The target is a bacterial DUF4842 domain-containing protein, or possibly one domain of it: MRSFAQIDENNIVVNVAIFEDGLTPVDLGWSGWYETADNIRKNVAGPGSTFVPTADGYPLGLFHEPSPHNGWVLDANYDWQPPADKPYPEGFGEEGGTAWKWDDVMEDWFELTPIPEPE

The starting binder is a nanobody (VHH): DVQLVESGGGLVQPGGSLRLSCAASGDISSILLMGWYRQAPGKQRELVATIPSNGKTNYADSVKGRFTISRDNAKNTVYLQMNSLRPEDTAVYYCNAAAMHSDLLIKMYWGQGTLVTVSS

Residues are numbered sequentially along each chain, not by an antibody scheme. The site comprises a target strand from Asn15 to Phe19, the loop from Glu20 to Leu23, and nearby Met1, Leu28 and Trp30. In the starting design, the binder's CDR3 lies along the strand, where Leu104 and Ile106 form backbone hydrogen bonds with the target. In CDR1, Leu32 and Leu33 rest against target Leu28, which sits in a helix.

All structures and effects on binding described here are computed, not measured. Each mutant is made from, and compared with, the best design so far, called the parent.

## Mutant 1: position 105

Changing leucine 105 to tyrosine in CDR3 is predicted to be beneficial. Tyrosine keeps the leucine's contacts with target Met1 and Ile18 and adds packing and a hydrogen bond to Glu20, although binder Ile106 loses contact with target Leu23. A ring tipped with a hydroxyl seems to suit this nonpolar patch bordered by an acid. The mutant becomes the parent.

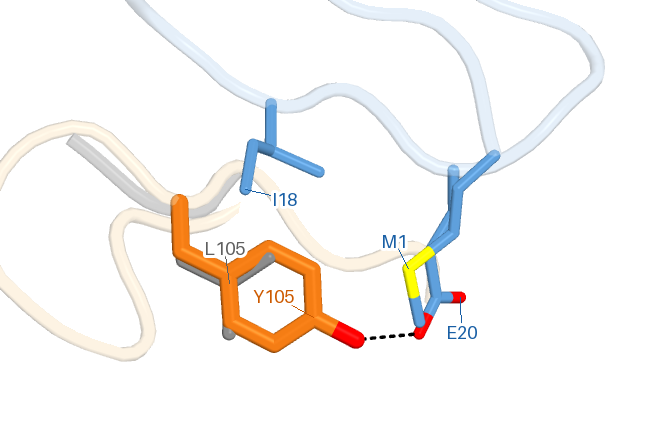
Leucine 105 to tyrosine, with the old side chain in gray, the new one in orange, and target Met1, Ile18 and Glu20 in blue. These views use one predicted model apiece and draw its polar contacts as dashes; the text follows the consensus of the predictions, so the two can differ.

## Mutant 2: positions 32 and 105

Leucine 32 to methionine, with tyrosine 105 back to leucine, ranks lower. Met32 reaches target Trp30 as well as Leu28, and binder Ile106 regains target Leu23, but Leu105 gives up the packing and hydrogen bond with target Glu20. The reversion could explain the drop, leaving the methionine's own effect unknown.

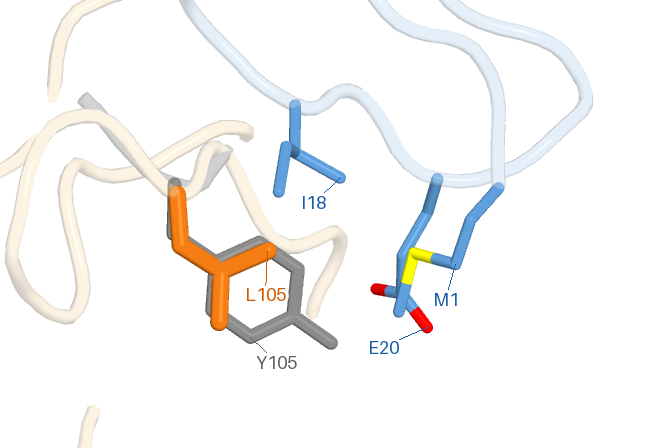
Tyrosine 105 to leucine, beside target Met1, Ile18 and Glu20.

## Mutant 3: positions 98 and 103

Alanine 98 to tyrosine and aspartate 103 to asparagine, both in CDR3, together score far below the parent. Ala98 touches target Leu23 in the parent, while Asp103 has no consistent partner. The mutant cannot be placed reliably on the target, so its contacts offer no explanation.

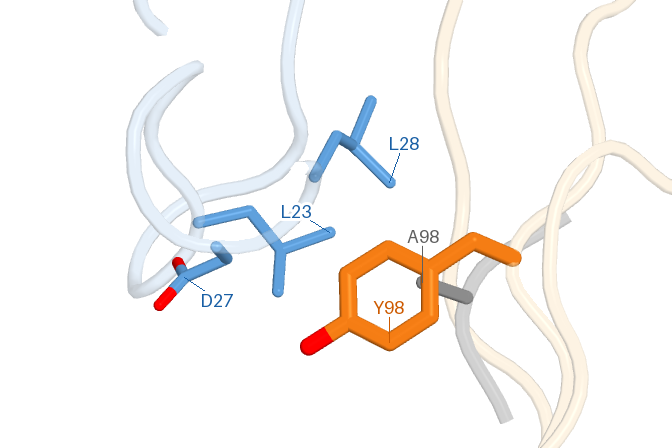
Alanine 98 to tyrosine, with target Leu23, Asp27 and Leu28.

## Mutant 4: position 98

On its own, alanine 98 to tyrosine is disfavored by the calculation. The ring touches target Leu23, as alanine does, but gains no new partner, and binder Met108 loses its contact with that leucine. In this parent, the two large side chains may compete for space.

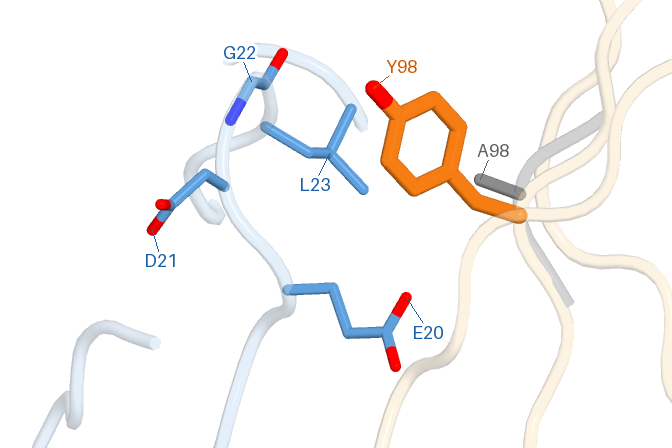
Alanine 98 to tyrosine, at the target loop from Glu20 to Leu23.

## Mutant 5: positions 98 and 100

With alanine 98 to valine and methionine 100 to leucine, the modelled interface deteriorates. Val98 reaches target Leu28 in addition to Leu23, while Leu100 lacks even the methionine's glancing contact with target Trp30. Binder Leu32 and Leu104 lose target Leu28 and Asn15 respectively, and Tyr105 loses its hydrogen bond, suggesting that the pair disturbs how the loops sit.

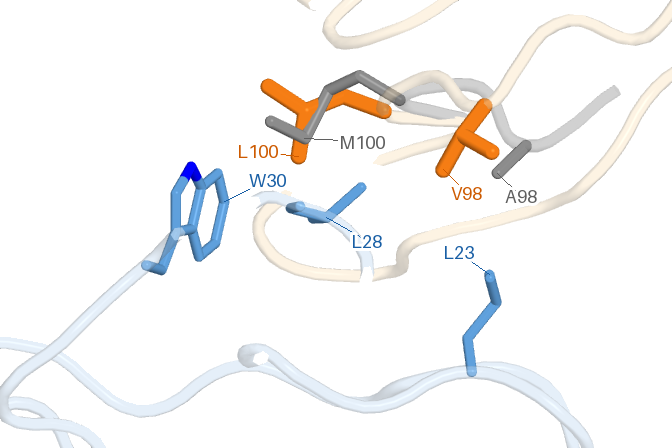
Alanine 98 to valine and methionine 100 to leucine, with target Leu23, Leu28 and Trp30.

## Mutant 6: positions 32 and 33

Leucine 32 to phenylalanine plus leucine 33 to tyrosine ranks far lower. Both leucines lie against target Leu28 in the parent, and no dependable complex emerges once they are replaced. Two aromatic rings may be too bulky where CDR1 meets the helix.

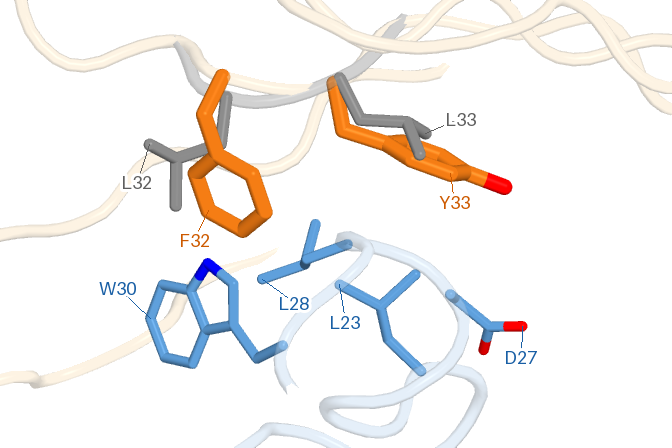
Leucine 32 to phenylalanine and leucine 33 to tyrosine, overlaid on the parent's pose near target Leu23, Asp27, Leu28 and Trp30.

## Mutant 7: positions 33 and 104

Combining leucine 33 to alanine with leucine 104 to valine is predicted to be strongly deleterious. In the parent, Leu33 meets target Leu28, and Leu104 covers target Asn15, Val16 and Ala17. Shortening both may strip nonpolar contact from two places at once, but the mutant's placement is too uncertain to show this.

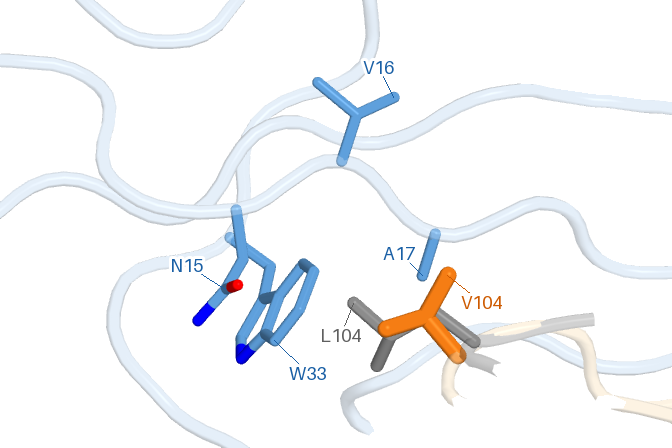
Leucine 104 to valine, overlaid on the parent's pose near target Asn15, Val16, Ala17 and Trp33.

## Mutant 8: positions 98 and 100

Alanine 98 to tyrosine, paired with methionine 100 to isoleucine, is strongly disfavored. The original residues touch target Leu23 and graze Trp30 respectively, whereas the mutant has no clear binding mode. It fares worse than Tyr98 alone, so the branched isoleucine probably adds a penalty here.

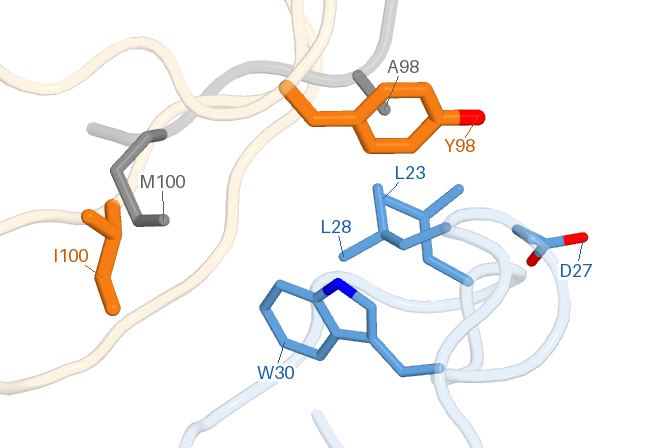
Alanine 98 to tyrosine and methionine 100 to isoleucine, with target Leu23, Asp27, Leu28 and Trp30.

## Mutant 9: position 33

Leucine 33 to phenylalanine scores far below the parent. This single mutation, at a residue that rests on target Leu28, is enough to leave the complex unresolved. Both side chains are hydrophobic, so the ring's size or flat shape is the likely problem.

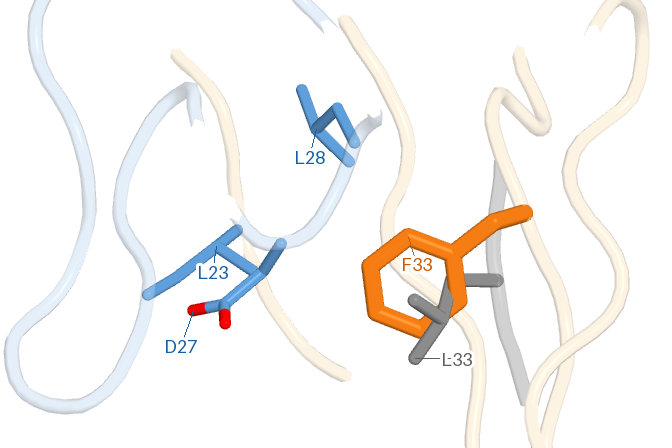
Leucine 33 to phenylalanine, near target Leu23, Asp27 and Leu28.

## Mutant 10: position 52

Proline 52 to valine in CDR2 is predicted to be neutral. Proline has no stable target contact, while valine reaches target Leu28. Binder Ala98 meanwhile loses target Leu23, which may cancel the gain. The mutation is not carried forward.

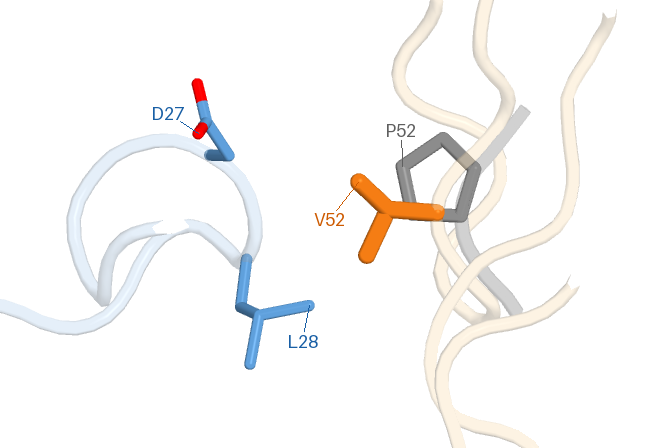
Proline 52 to valine, beside target Asp27 and Leu28.

## Mutant 11: positions 105 and 106

Tyrosine 105 to isoleucine with isoleucine 106 to valine ranks lower. Ile105 keeps target Ile18 but loses Met1 and Glu20. Val106 retains the backbone hydrogen bonds to target Ile18 and Glu20 and the contact with Phe19, but no longer reaches Trp30. Binder Met100 now leans on that tryptophan, apparently without making up for the smaller side chains.

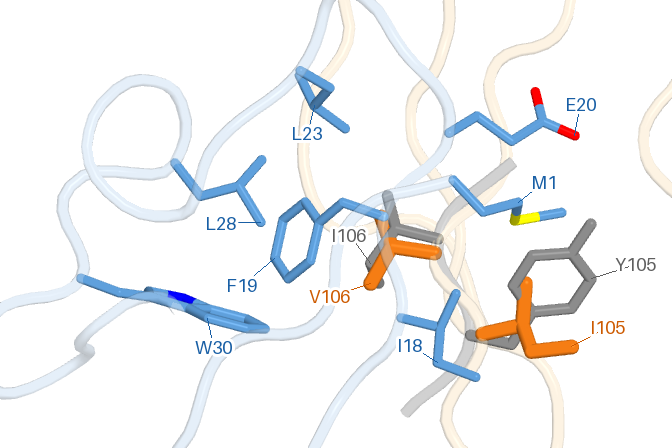
Tyrosine 105 to isoleucine and isoleucine 106 to valine, with target residues including Met1, Ile18, Phe19, Glu20 and Trp30.

## Mutant 12: positions 32 and 104

After leucine 32 to isoleucine and leucine 104 to phenylalanine, the modelled interface deteriorates sharply. The parent's leucines contact target Leu28 and the stretch from Asn15 to Ala17 respectively. The mutant yields no trustworthy arrangement, and neither mutation can be singled out.

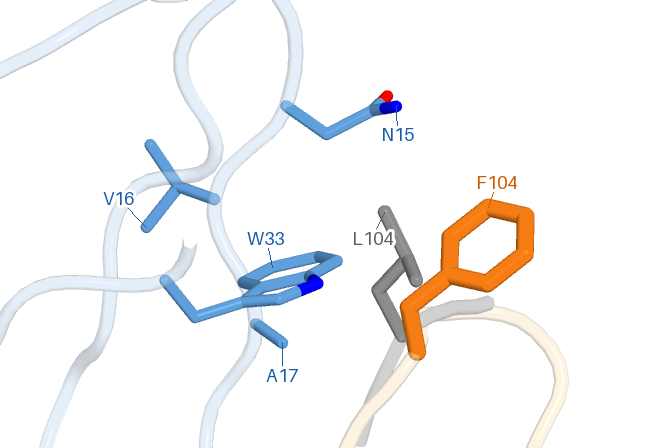
Leucine 104 to phenylalanine, overlaid on the parent's pose near target Asn15, Val16, Ala17 and Trp33.

## Mutant 13: position 105

Tyrosine 105 to phenylalanine is predicted to be deleterious. The ring still covers target Met1 and Ile18, but the packing and hydrogen bond with Glu20 disappear. Since only the hydroxyl is removed, this suggests that tyrosine's advantage depends on its polar tip.

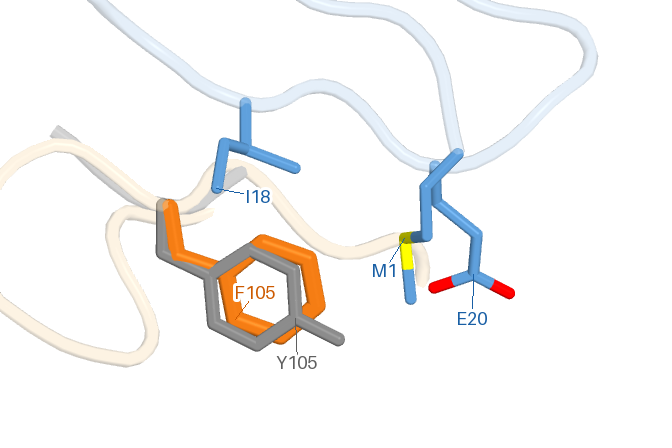
Tyrosine 105 to phenylalanine, beside target Met1, Ile18 and Glu20.

## Mutant 14: positions 104 and 107

Leucine 104 to phenylalanine with lysine 107 to arginine scores below the parent. Phe104 preserves the leucine's contacts along the target strand, and Arg107 adds a salt bridge to target Glu20, which lysine only rests against. Binder Ile106, however, loses target Trp30. A surface salt bridge competes with water and may not repay lost nonpolar packing.

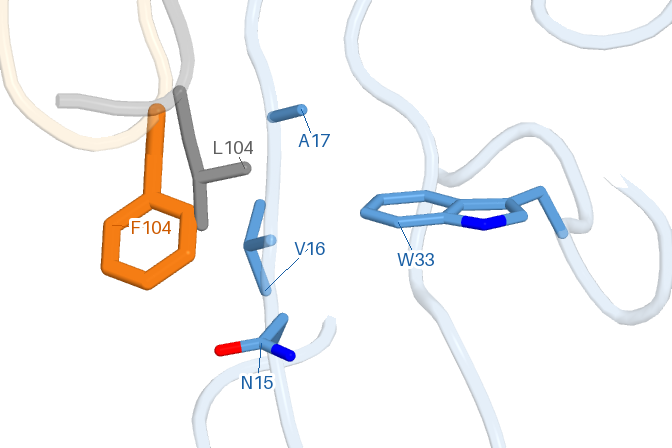
Leucine 104 to phenylalanine, with target Asn15, Val16, Ala17 and Trp33.

## Mutant 15: positions 100 and 104

Methionine 100 to tryptophan together with leucine 104 to threonine is favored by the calculation. Where methionine only brushes target Trp30, Trp100 lies against both Trp30 and Ala17. Thr104 gives up the packing on target Asn15, Val16 and Ala17 but keeps its backbone hydrogen bond to Ile18, and binder Ile106 regains target Leu23.

The smaller threonine may make room for the broad indole over target Ala17, though neither mutation is tested alone. Both join Tyr105 in the new parent.

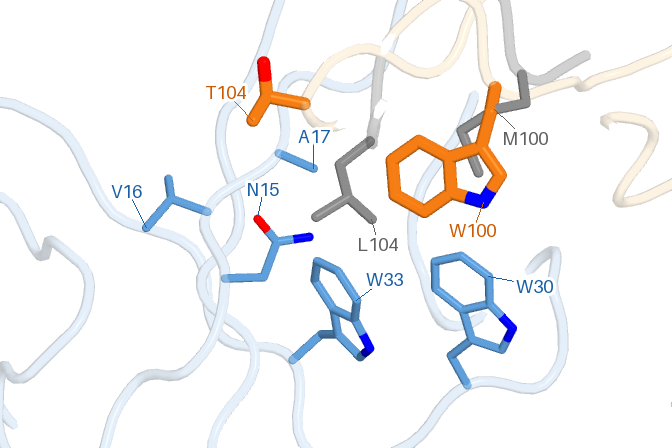
Methionine 100 to tryptophan and leucine 104 to threonine, with target Asn15, Val16, Ala17, Trp30 and Trp33.

## Mutant 16: positions 98 and 108

Alanine 98 to tyrosine with methionine 108 to lysine ranks higher. Tyr98 keeps the contact with target Leu23, adds Gly22, and hydrogen bonds to the backbone of Asp21 and Gly22. Lys108 retains the methionine's packing and backbone hydrogen bond with target Glu20, leaves Leu23, and bonds to the backbone of Asp21. Binder Ile106 also leaves target Leu23.

Every earlier Tyr98 mutant retains Met108, so replacing it may free space for the ring, while both new side chains offer donors suited to an exposed loop backbone. The parent now also carries Trp100 and Thr104, which could contribute. This mutant becomes the parent.

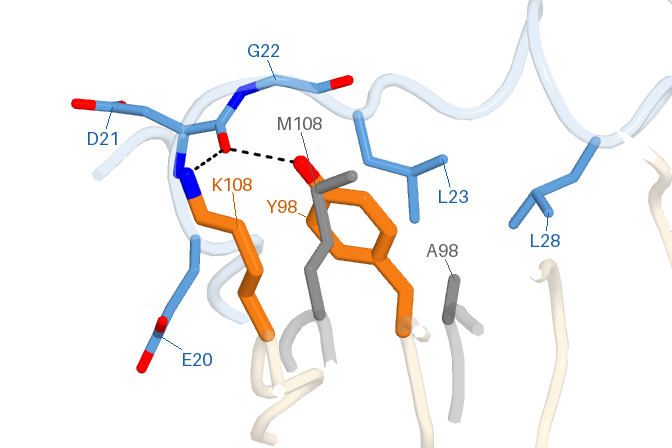
Alanine 98 to tyrosine and methionine 108 to lysine, with target Glu20 to Leu23 and Leu28.

## Mutant 17: positions 98 and 108

Tyrosine 98 back to alanine, with lysine 108 to leucine, ranks far lower. Binder Ala98, Leu108 and Ile106 all touch target Leu23, and position 108 keeps its contacts with target Glu20, but the hydrogen bonds to Asp21 and Gly22 vanish. Binder Asp103 also loses a backbone hydrogen bond to target Asn15, and Lys107 parts from target Glu20. Nonpolar contact seems a poor substitute for the polar network at this loop.

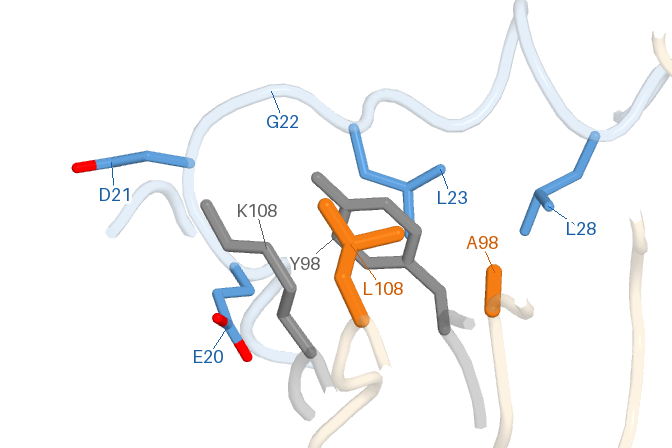
Tyrosine 98 to alanine and lysine 108 to leucine, with target Glu20 to Leu23 and Leu28.

## Mutant 18: positions 33 and 106

Leucine 33 to glutamine plus isoleucine 106 to glycine is strongly disfavored. In the parent, Leu33 contacts target Leu23 and Leu28, and Ile106 contacts target Phe19 and Trp30. The mutant cannot be positioned with confidence. Glutamine brings polarity to a hydrophobic patch, and glycine removes a side chain and loosens the backbone, so either could be responsible.

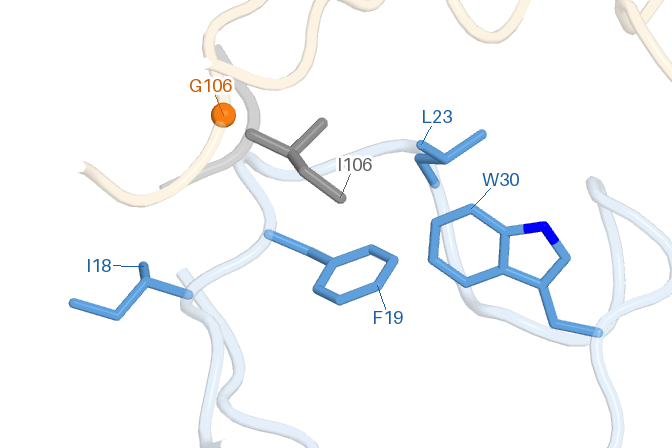
Isoleucine 106 to glycine, overlaid on the parent's pose near target Ile18, Phe19, Leu23 and Trp30.

## The final design

The best design is mutant 16, which ranks far above the start and has a confidently predicted interface. It carries Tyr98, Trp100, Thr104, Tyr105 and Lys108: DVQLVESGGGLVQPGGSLRLSCAASGDISSILLMGWYRQAPGKQRELVATIPSNGKTNYADSVKGRFTISRDNAKNTVYLQMNSLRPEDTAVYYCNAYAWHSDTYIKKYWGQGTLVTVSS

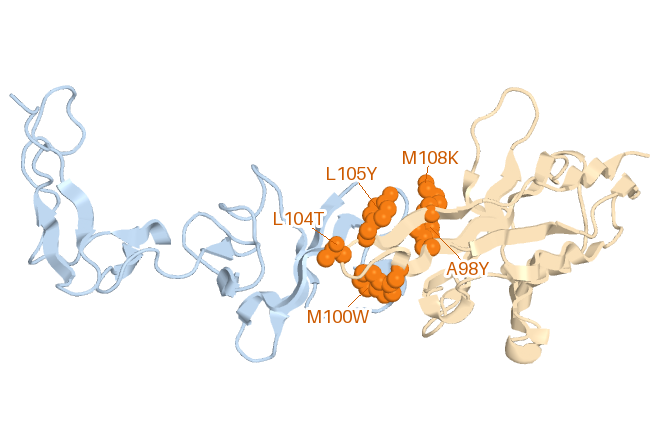
The final complex, with the target in pale blue, the binder in pale orange, and side chains that differ from the start as orange spheres.

## What the target wants

The predictions favor a CDR3 that pairs its backbone with target Ile18 and Glu20 through positions 104 and 106, with isoleucine at 106 reaching target Phe19 and Trp30. At 105 they prefer tyrosine, whose ring covers target Met1 and Ile18 while its hydroxyl can bond to Glu20.

The other preferences come as pairs. A large aromatic at 100, spanning target Ala17 and Trp30, is favored alongside a small threonine at 104. Tyrosine at 98 and lysine at 108 are favored together, hydrogen bonding to the target backbone at Asp21 and Gly22. In CDR1, no tested mutant improves on leucines 32 and 33 against the hydrophobic patch around target Leu28.

The predictions argue against an aromatic ring at 33, removing the hydroxyl at 105, enlarging 98 while Met108 remains, and replacing the polar pair at 98 and 108 with nonpolar residues. Shrinking Ile106 is also disfavored, although it is tested only alongside other mutations.